Engineer: The target is a bacterial ABM domain-containing protein: MYVTELLSWQAKDKVTDQAMVLAVEAMLDDLRSLPGFLFQNLSKDSQDNWVEVYFWRTAEDAHQSNERMANKASLQQLMQLIKPESLKMEVMTPLQDSGFFLKNNISL

The starting binder is a nanobody: QLQLVESGGGLVQAGGSMRLSCAASGSIPTPYSGWHRQAPGKQRELVAAIVYAYGLYDDSVKGRFTISRDNTKNTVYLQMNSLKVEDTAVYYCARVVQNRENKTYWGQGTQVTVSS

Predicted complex (target, then binder):
């Protein structure tokens, strides 16, 4: 069993796509060290909203990741690029999947 | 609907302290809770915010202002210390409800006046 976490946000004015991608990439070492971390990617939709998808082993791991990341320099730098009032986060329990983790020998 | 009631403003001498409060009349979660201010003739600017677990501060107030939240009272506070004349403004509480609309709710504003 795993959970999905979706985050979305709008960038501050004059923040380039490259700057946002680099700032999110800079968090990866910190994220990989967190309990329950399984997967992360970053996308940008057609309306210039940034969207992150995470997979975590448990909802607790997903919820606690916020506090565990809060004092990391990598997150503090990312937050400088984001309109903070635009940030949305939702944790969801999957009802169906294609079996990607099993096919790739990722233990859940 | 979310209703916000701001309190705590007024007149204070430079170097003094003041605490602003923003009570919400609902139990709807607001991941973003923040304080903005607007001085006469200037644009409204963010002063401090809590977004999920993250605290954010404008550089002009770091070390002097502290934002905090009491979830049992559904209230957000702004503790303002070492006040300067430049902090004179109308202070607005803002909260964002995370739902399909992601609507931002604003308080009515409370005047803070710092005299020299």
């Amino acid at each position: 069993m795993y959970v999905t976490e979706l985050l979305s946000w709008q960038a501050k004015d004059k923040v380039t796509d490259q700057a946002m991608v680099l700032a999110v990439e800079a968090m990866l070492d910190d994220l990989r060290s967190l309990p329950g971390f399984l997967f992360q990617n970053l996308s940008k939709d057609s309306q210039d909203n940034w969207v992150e998808v995470y997979f975590w082993r448990t909802a607790e791991d997903a919820h606690q990741s916020n506090e565990r990341m809060a004092n990391k320099a990598s997150l503090q730098q990312l937050m400088q690029l984001i309109k903070p009032e635009s940030l949305k986060m939702e944790v969801m329990t999957p009802l169906q999947d294609s079996g990607f983790f099993l096919k790739n020998n990722i233990s859940l | 609907q979310l209703q916000l009631v701001e309190s705590g403003g007024g007149l204070v001498q430079a170097g003094g302290s003041m605490r602003l409060s923003c009570a919400a009349s609902g139990s709807i979660p607001t991941p973003y809770s923040g304080w903005h201010r607007q001085a006469p003739g200037k644009q409204r600017e963010l002063v401090a915010a809590i977004v999920y677990a993250y605290g954010l501060y404008d550089d002009s107030v770091k070390g002097r202002f502290t934002i905090s939240r009491d979830n049992t009272k559904n209230t957000v506070y702004l503790q303002m210390n070492s006040l300067k004349v430049e902090d004179t403004a109308v202070y607005y509480c803002a909260r964002v409800v995370q739902n399909r609309e992601n609507k931002t709710y604003w308080g009515q504003g409370t005047q803070v006046t710092v005299s020299s």

How does it sit?

Analyst: Every structure and binding outcome here is computed by a prediction model rather than measured. Numbering runs sequentially along each chain, without an antibody scheme.

CDR2 supplies most of the interface. Binder V51 and L56 cover a hydrophobic patch of target M79, P84 and L87, while binder Y52 lies along target L87, K88 and M89. Binder A53 and Y54 face the helical surface around target N66. In CDR1, Y32 rests on target P84 and E85, and in CDR3, Q98 and N102 meet target K88.

Engineer: What is the net effect on binding of Q98→T?

Analyst: A predicted net loss, so the starting design remains the current lead. Glutamine lies against target K88 and hydrogen-bonds to the backbone of target M89. The threonine candidate has no reliable placement, perhaps because its shorter side chain cannot reach that strand.

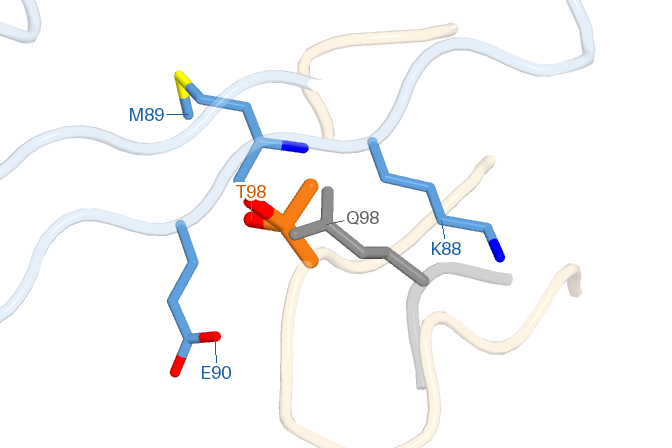
Q98→T beside target K88, M89 and E90, with the old side chain gray, the new one orange and target residues blue. The close-ups each come from a single predicted structure, whose polar contacts are dashed; the description keeps to bonds found in a majority of the models.

Engineer: True or false: relative to the current lead, G55→I would favor binding.

Analyst: True, as modelled, and this candidate becomes the current lead. Neither residue keeps a steady contact with the target, so contacts don't explain the gain. Replacing a flexible glycine may help CDR2 hold its shape.

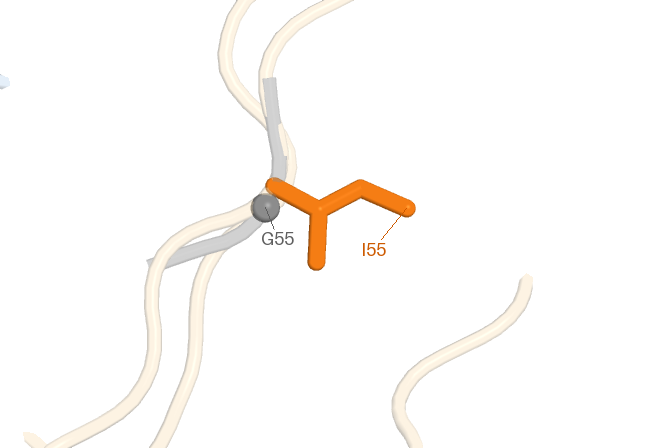
G55→I, with no target residue near enough to be drawn.

Engineer: What happens to binding when the binder carries V51→H and Y54→D?

Analyst: It is predicted to deteriorate sharply, and neither edit stays. Binder V51 touches target P84 and L87, while binder Y54 hydrogen-bonds to target N66 and reaches target A70, L75, M79, L87 and M89. The candidate cannot be placed with confidence. Polar or charged groups probably suit this greasy surface poorly, though the two edits cannot be separated.

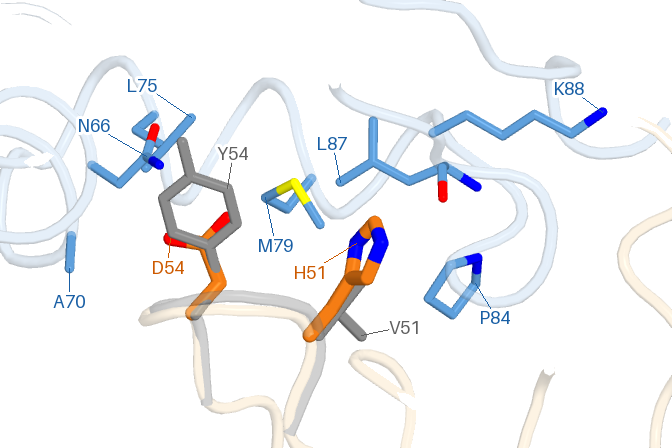
V51→H and Y54→D laid onto the earlier design's pose, near target N66, L75, M79, P84 and L87.

Engineer: Claim: the A53→S candidate and the current lead bind about equally. True or false?

Analyst: True in the prediction, and alanine is kept. It rests against target N66 and E67, whereas serine only grazes those two and target A70. The added hydroxyl appears to find no useful partner.

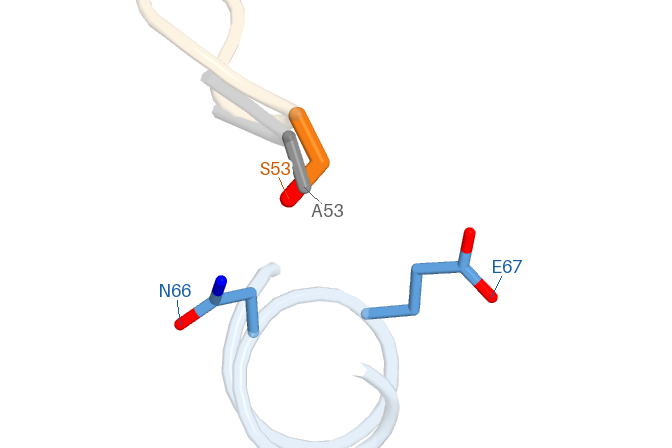
A53→S next to target N66 and E67.

Engineer: What is the net effect of altering the current lead with Y54→V?

Analyst: A net gain in predicted binding, and the edit is carried forward. Tyrosine's hydrogen bond to target N66 and its broad hydrophobic contact disappear, leaving valine against target A70 alone. Contacts don't account for the gain, but a compact side chain may let CDR2 settle more comfortably.

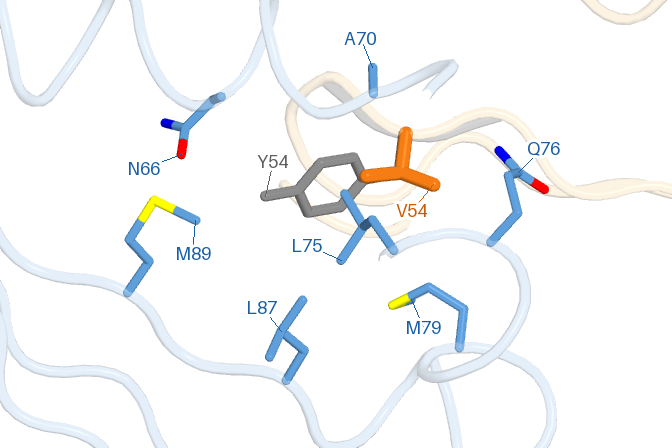
Y54→V among target N66, A70, L75 and M79.

Engineer: True or false: Y32→H would favor binding.

Analyst: False; it is expected to disfavor binding strongly, so tyrosine stays. Histidine still touches target P84 and E85, but binder V51 loses target P84. New hydrogen bonds, from binder R100 to target K88 and from binder N102 to the backbone of target E85 and L87, don't compensate. The larger tyrosine ring may cover the proline better.

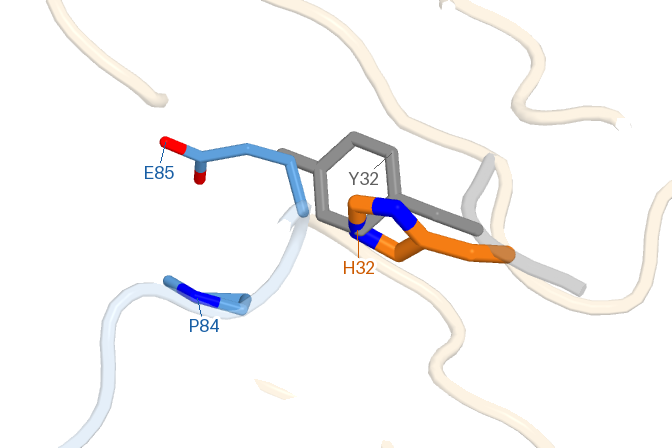
Y32→H against target P84 and E85.

Engineer: What happens to binding with N102→D?

Analyst: It probably stays level, by the prediction, and asparagine is retained. Simple contact with target K88 becomes a salt bridge. Charge pairs at a protein surface often earn little, because both partners give up favorable interactions with water, and that may apply here.

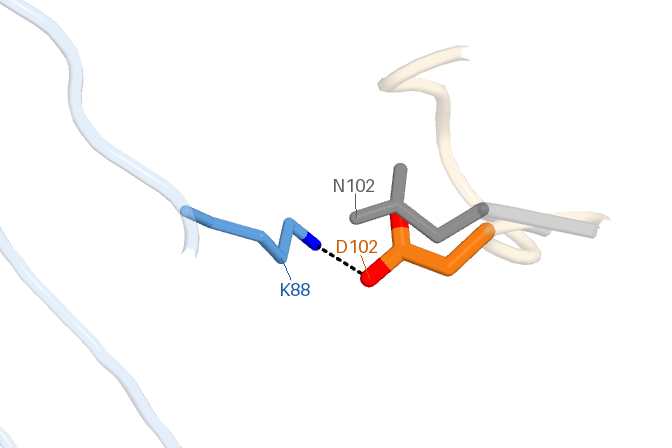
N102→D beside target K88.

Engineer: Claim: the Y52→S candidate binds about as well as the current lead. True or false?

Analyst: False; its modelled binding is far worse, and it is dropped. Tyrosine spans target L87, K88 and M89 and hydrogen-bonds to the M89 backbone. Serine keeps only side-on contact with M89, adding a hydrogen bond to target N66, while binder Q98 also settles against M89. The loss of bulk over target L87 plausibly outweighs those additions.

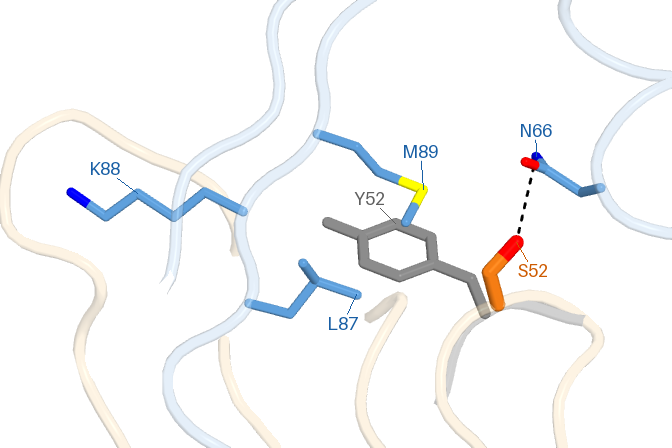
Y52→S with target N66, L87, K88 and M89.

Engineer: What is the net effect of A53→R?

Analyst: A net loss in computed binding, so alanine stays. Arginine keeps the contacts with target N66 and E67 and adds a salt bridge to E67, but binder V51 comes away from target P84. Accommodating the long side chain may shift the loop at a cost the charge pair cannot repay.

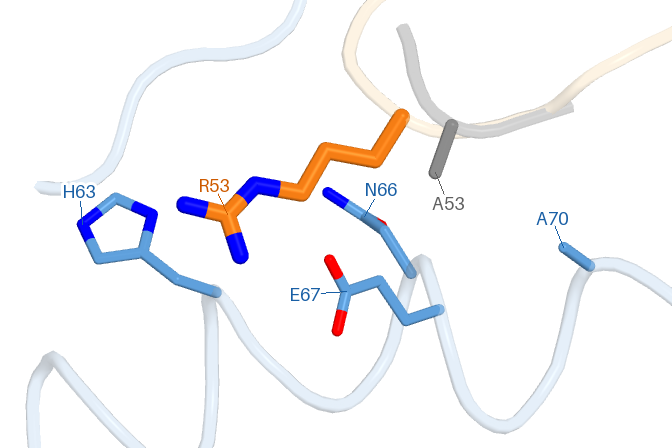
A53→R near target H63, N66, E67 and A70.

Engineer: True or false: V51→I together with I55→L would favor binding.

Analyst: False; the pair is predicted to disfavor it and is set aside. Binder V51 touches target M79, P84 and L87, but isoleucine there reaches only L87. Binder position 55 goes from brushing target Q76 to bonding with it through the backbone, and binder N102 gains a hydrogen bond to target E85. Poorer coverage of the hydrophobic patch may be responsible, though neither edit is tested alone.

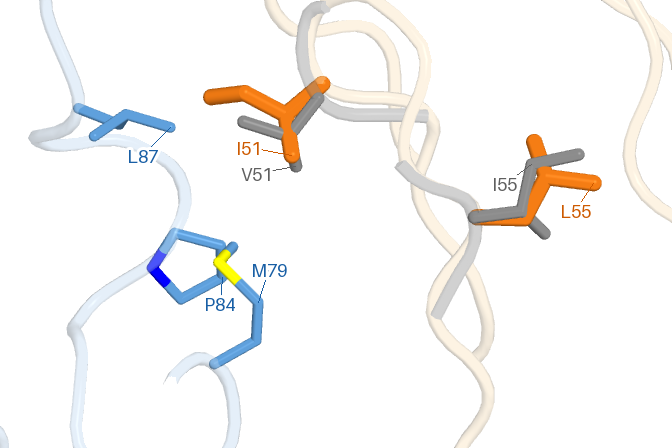
V51→I and I55→L with target M79, P84 and L87.

Engineer: What happens to binding when the binder carries Y32→K?

Analyst: It is expected to deteriorate severely, leaving the current lead unchanged. Tyrosine sits on target P84 and E85, whereas the lysine candidate finds no dependable pose. Lysine could in principle pair with the glutamate, but a flexible chain probably cannot replace a flat ring against proline.

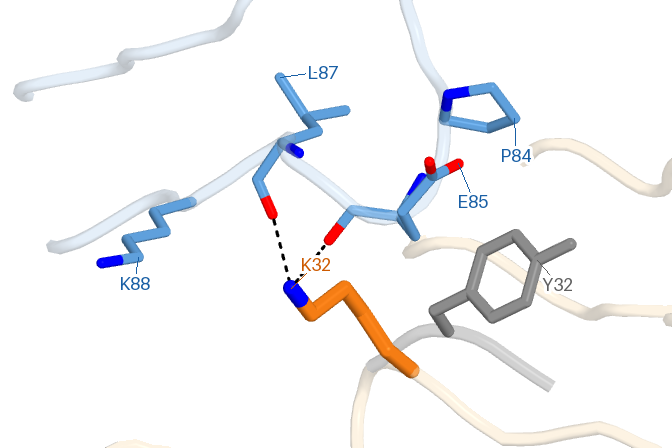
Y32→K near target P84, E85, L87 and K88.

Engineer: Claim: L56→F leaves binding about equal. True or false?

Analyst: False; the candidate is predicted to bind far worse, and leucine stays. Leucine nestles against target M79 and P84, while with phenylalanine the binder's placement is uncertain. Both are hydrophobic, so the likely trouble is the size and rigidity of the ring.

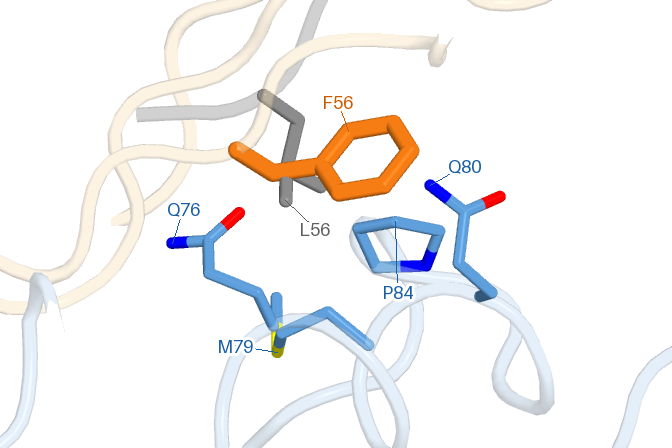
L56→F beside target Q76, M79, Q80 and P84.

Engineer: What is the net effect of Y32→R?

Analyst: A large predicted loss in binding, so the edit is discarded. The ring's contact with target P84 and E85 gives way to no trustworthy arrangement. Taken with histidine and lysine, this suggests that tyrosine's broad aromatic face matters more than a positive charge near the glutamate.

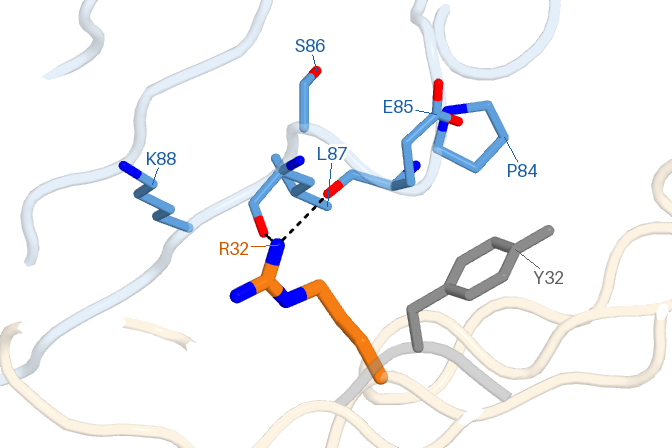
Y32→R with target P84, E85, S86, L87 and K88.

Engineer: True or false: Y52→E with N102→Y would favor binding.

Analyst: False; modelled binding weakens, and neither edit is kept. At binder position 52, glutamate still touches target M89 but loses the backbone hydrogen bond and the contacts with target L87 and K88. Binder Y102 stays on K88 and bonds to the M89 backbone itself. Target P84 meets binder L46 in place of V51. A charge beside hydrophobic residues may be costly, but the edits' effects are entangled.

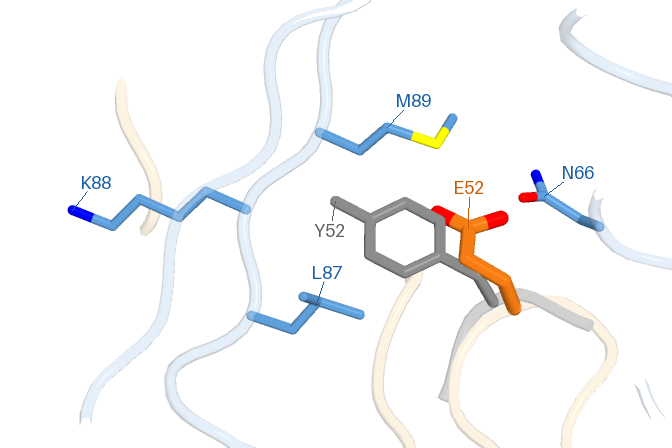
Y52→E near target N66, L87, K88 and M89.

Engineer: What happens to binding with L56→R?

Analyst: It falls steeply in the prediction, and the current lead stands. Leucine's fit against target M79 and P84 is replaced by no clear binding arrangement. Arginine is long and charged, and phenylalanine also fares badly, so this spot seems to need a medium-sized aliphatic side chain.

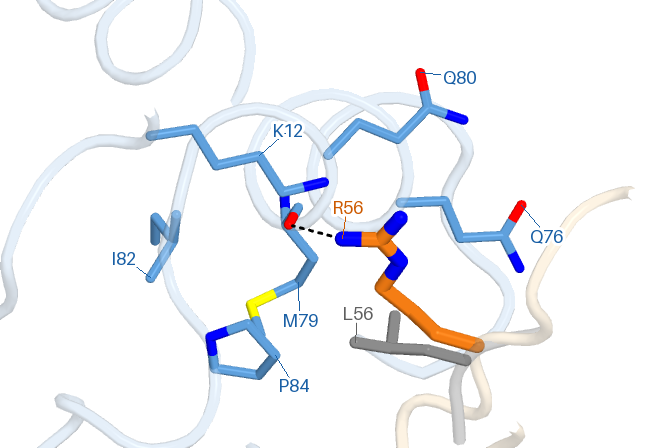
L56→R among target Q76, M79, Q80, I82 and P84.

Engineer: Claim: a candidate with I55→V and N99→G binds about as well as the current lead. True or false?

Analyst: False; it is predicted to bind better and becomes the current lead. Binder I55 only skims target Q76, whereas V55 hydrogen-bonds to it through its backbone. Binder N99 has no lasting contact, but the backbones of binder G99 and R100 now bond to target K88. Binder N102 adds bonds to the backbone of target E85 and L87, while binder V51 loses target P84. Glycine may let CDR3 bend closer, although neither edit can take the credit alone.

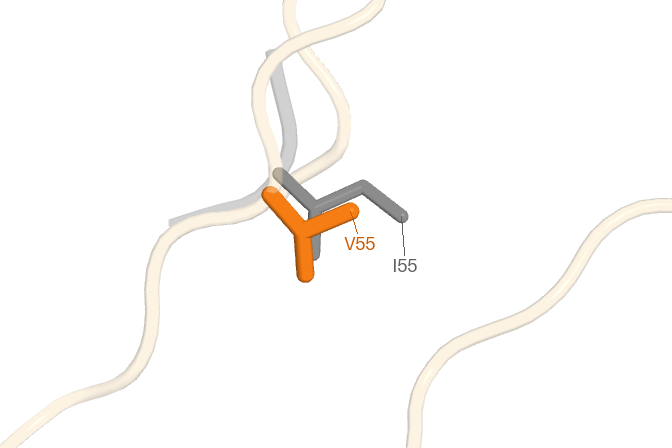
I55→V, with no target residue close enough to appear.

Engineer: What is the net effect of V54→L?

Analyst: A large net loss in expected binding, so valine stays. Valine now sits against target A70 and L75, while leucine touches target A70 and M79. Binder V51 loses M79, and binder V55 loses its bond to target Q76. Leucine may displace its neighbors. Tyrosine also reaches M79 and trails valine, which fits a preference for a short side chain.

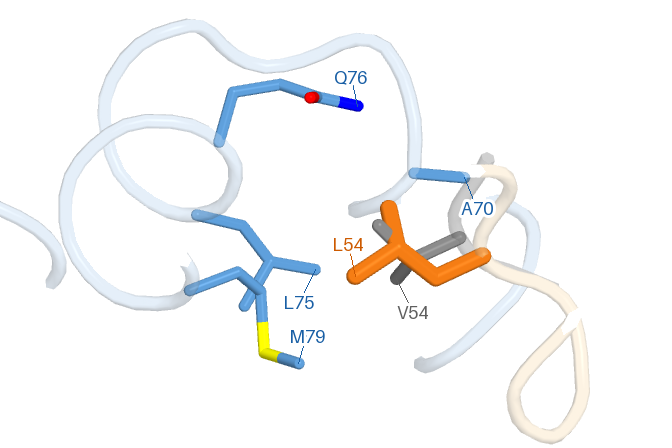
V54→L with target A70, L75, Q76 and M79.

Engineer: True or false: Q98→W would favor binding.

Analyst: False; computed binding is much worse, and glutamine is retained. Tryptophan spreads over target L87, K88 and M89, exchanging glutamine's hydrogen bond to the M89 backbone for one to the L87 backbone. Binder Y52 shifts from L87 toward target N66, binder A53 loses N66, and binder V55 loses its bond to target Q76. The bulky ring seems to gain its contacts at CDR2's expense.

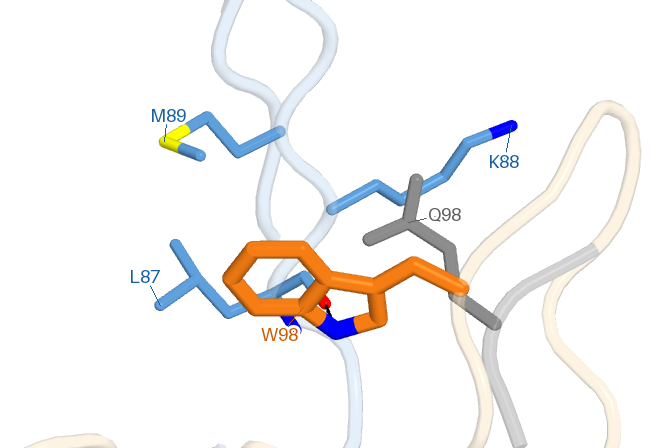
Q98→W against target L87, K88 and M89.

Engineer: What happens to binding when the binder carries Y52→I?

Analyst: It is predicted to stay about level, so tyrosine remains. Isoleucine keeps target L87 and M89 covered and adds target N66, although the hydrogen bond to the M89 backbone goes, as does binder V55's bond to target Q76. Set beside the serine and glutamate candidates, this suggests that hydrophobic bulk matters more here than the hydroxyl.

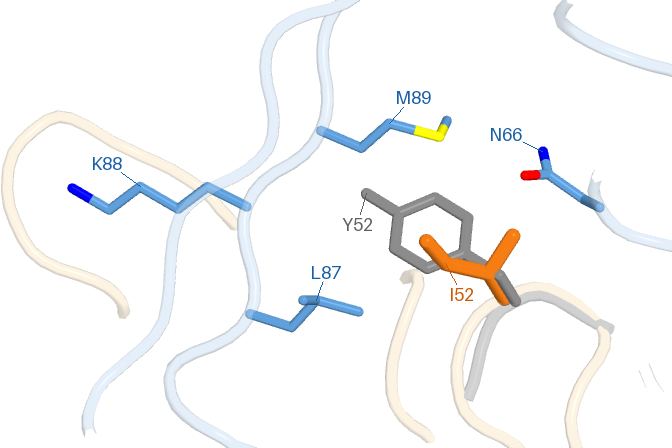
Y52→I beside target N66, L87, K88 and M89.

Engineer: Which design comes out best overall?

Analyst: The one that differs from the start by Y54→V, G55→V and N99→G, with position 55 passing through isoleucine. Its predicted binding is far better than the starting design's, and its interface is modelled with confidence.

Its sequence is: QLQLVESGGGLVQAGGSMRLSCAASGSIPTPYSGWHRQAPGKQRELVAAIVYAVVLYDDSVKGRFTISRDNTKNTVYLQMNSLKVEDTAVYYCARVVQGRENKTYWGQGTQVTVSS

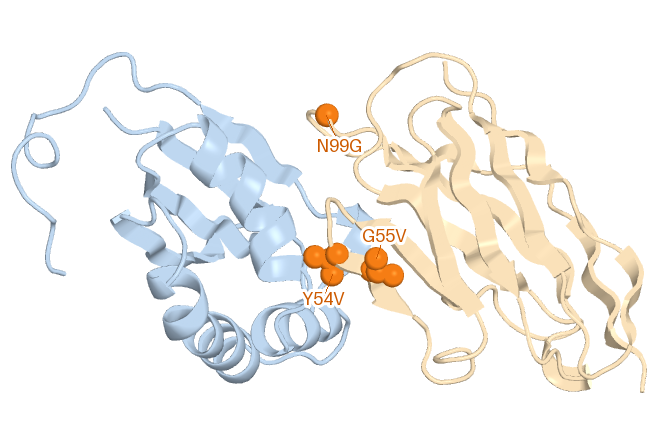
The whole final complex, with the target pale blue, the binder pale orange and side chains that differ from the start as orange spheres.

Engineer: What does this target want from a binder?

Analyst: The predictions favor a closely fitted hydrophobic surface bordered by backbone hydrogen bonds. On the binder, that means tyrosine at 32 over target P84 and E85, leucine at 56 against target M79 and P84, and tyrosine or isoleucine at 52 across target L87 and M89. Small residues suit the rest of CDR2: alanine or serine at 53, and valine at 54 against target A70 and L75. Valine also appears to suit binder positions 51 and 55, though that evidence comes from paired edits.

In CDR3, they favor glutamine at 98 reaching the backbone of target M89, with binder G99, R100 and N102 bonding along target E85, L87 and K88. They disfavor positive charges at binder positions 32 and 56, larger side chains at 53, 54, 56 and 98, and short polar ones at 52 and 98. Added salt bridges to target E67 or K88 bring no predicted gain, so an extra contact seems to count for less than preserving the fit of its neighbors.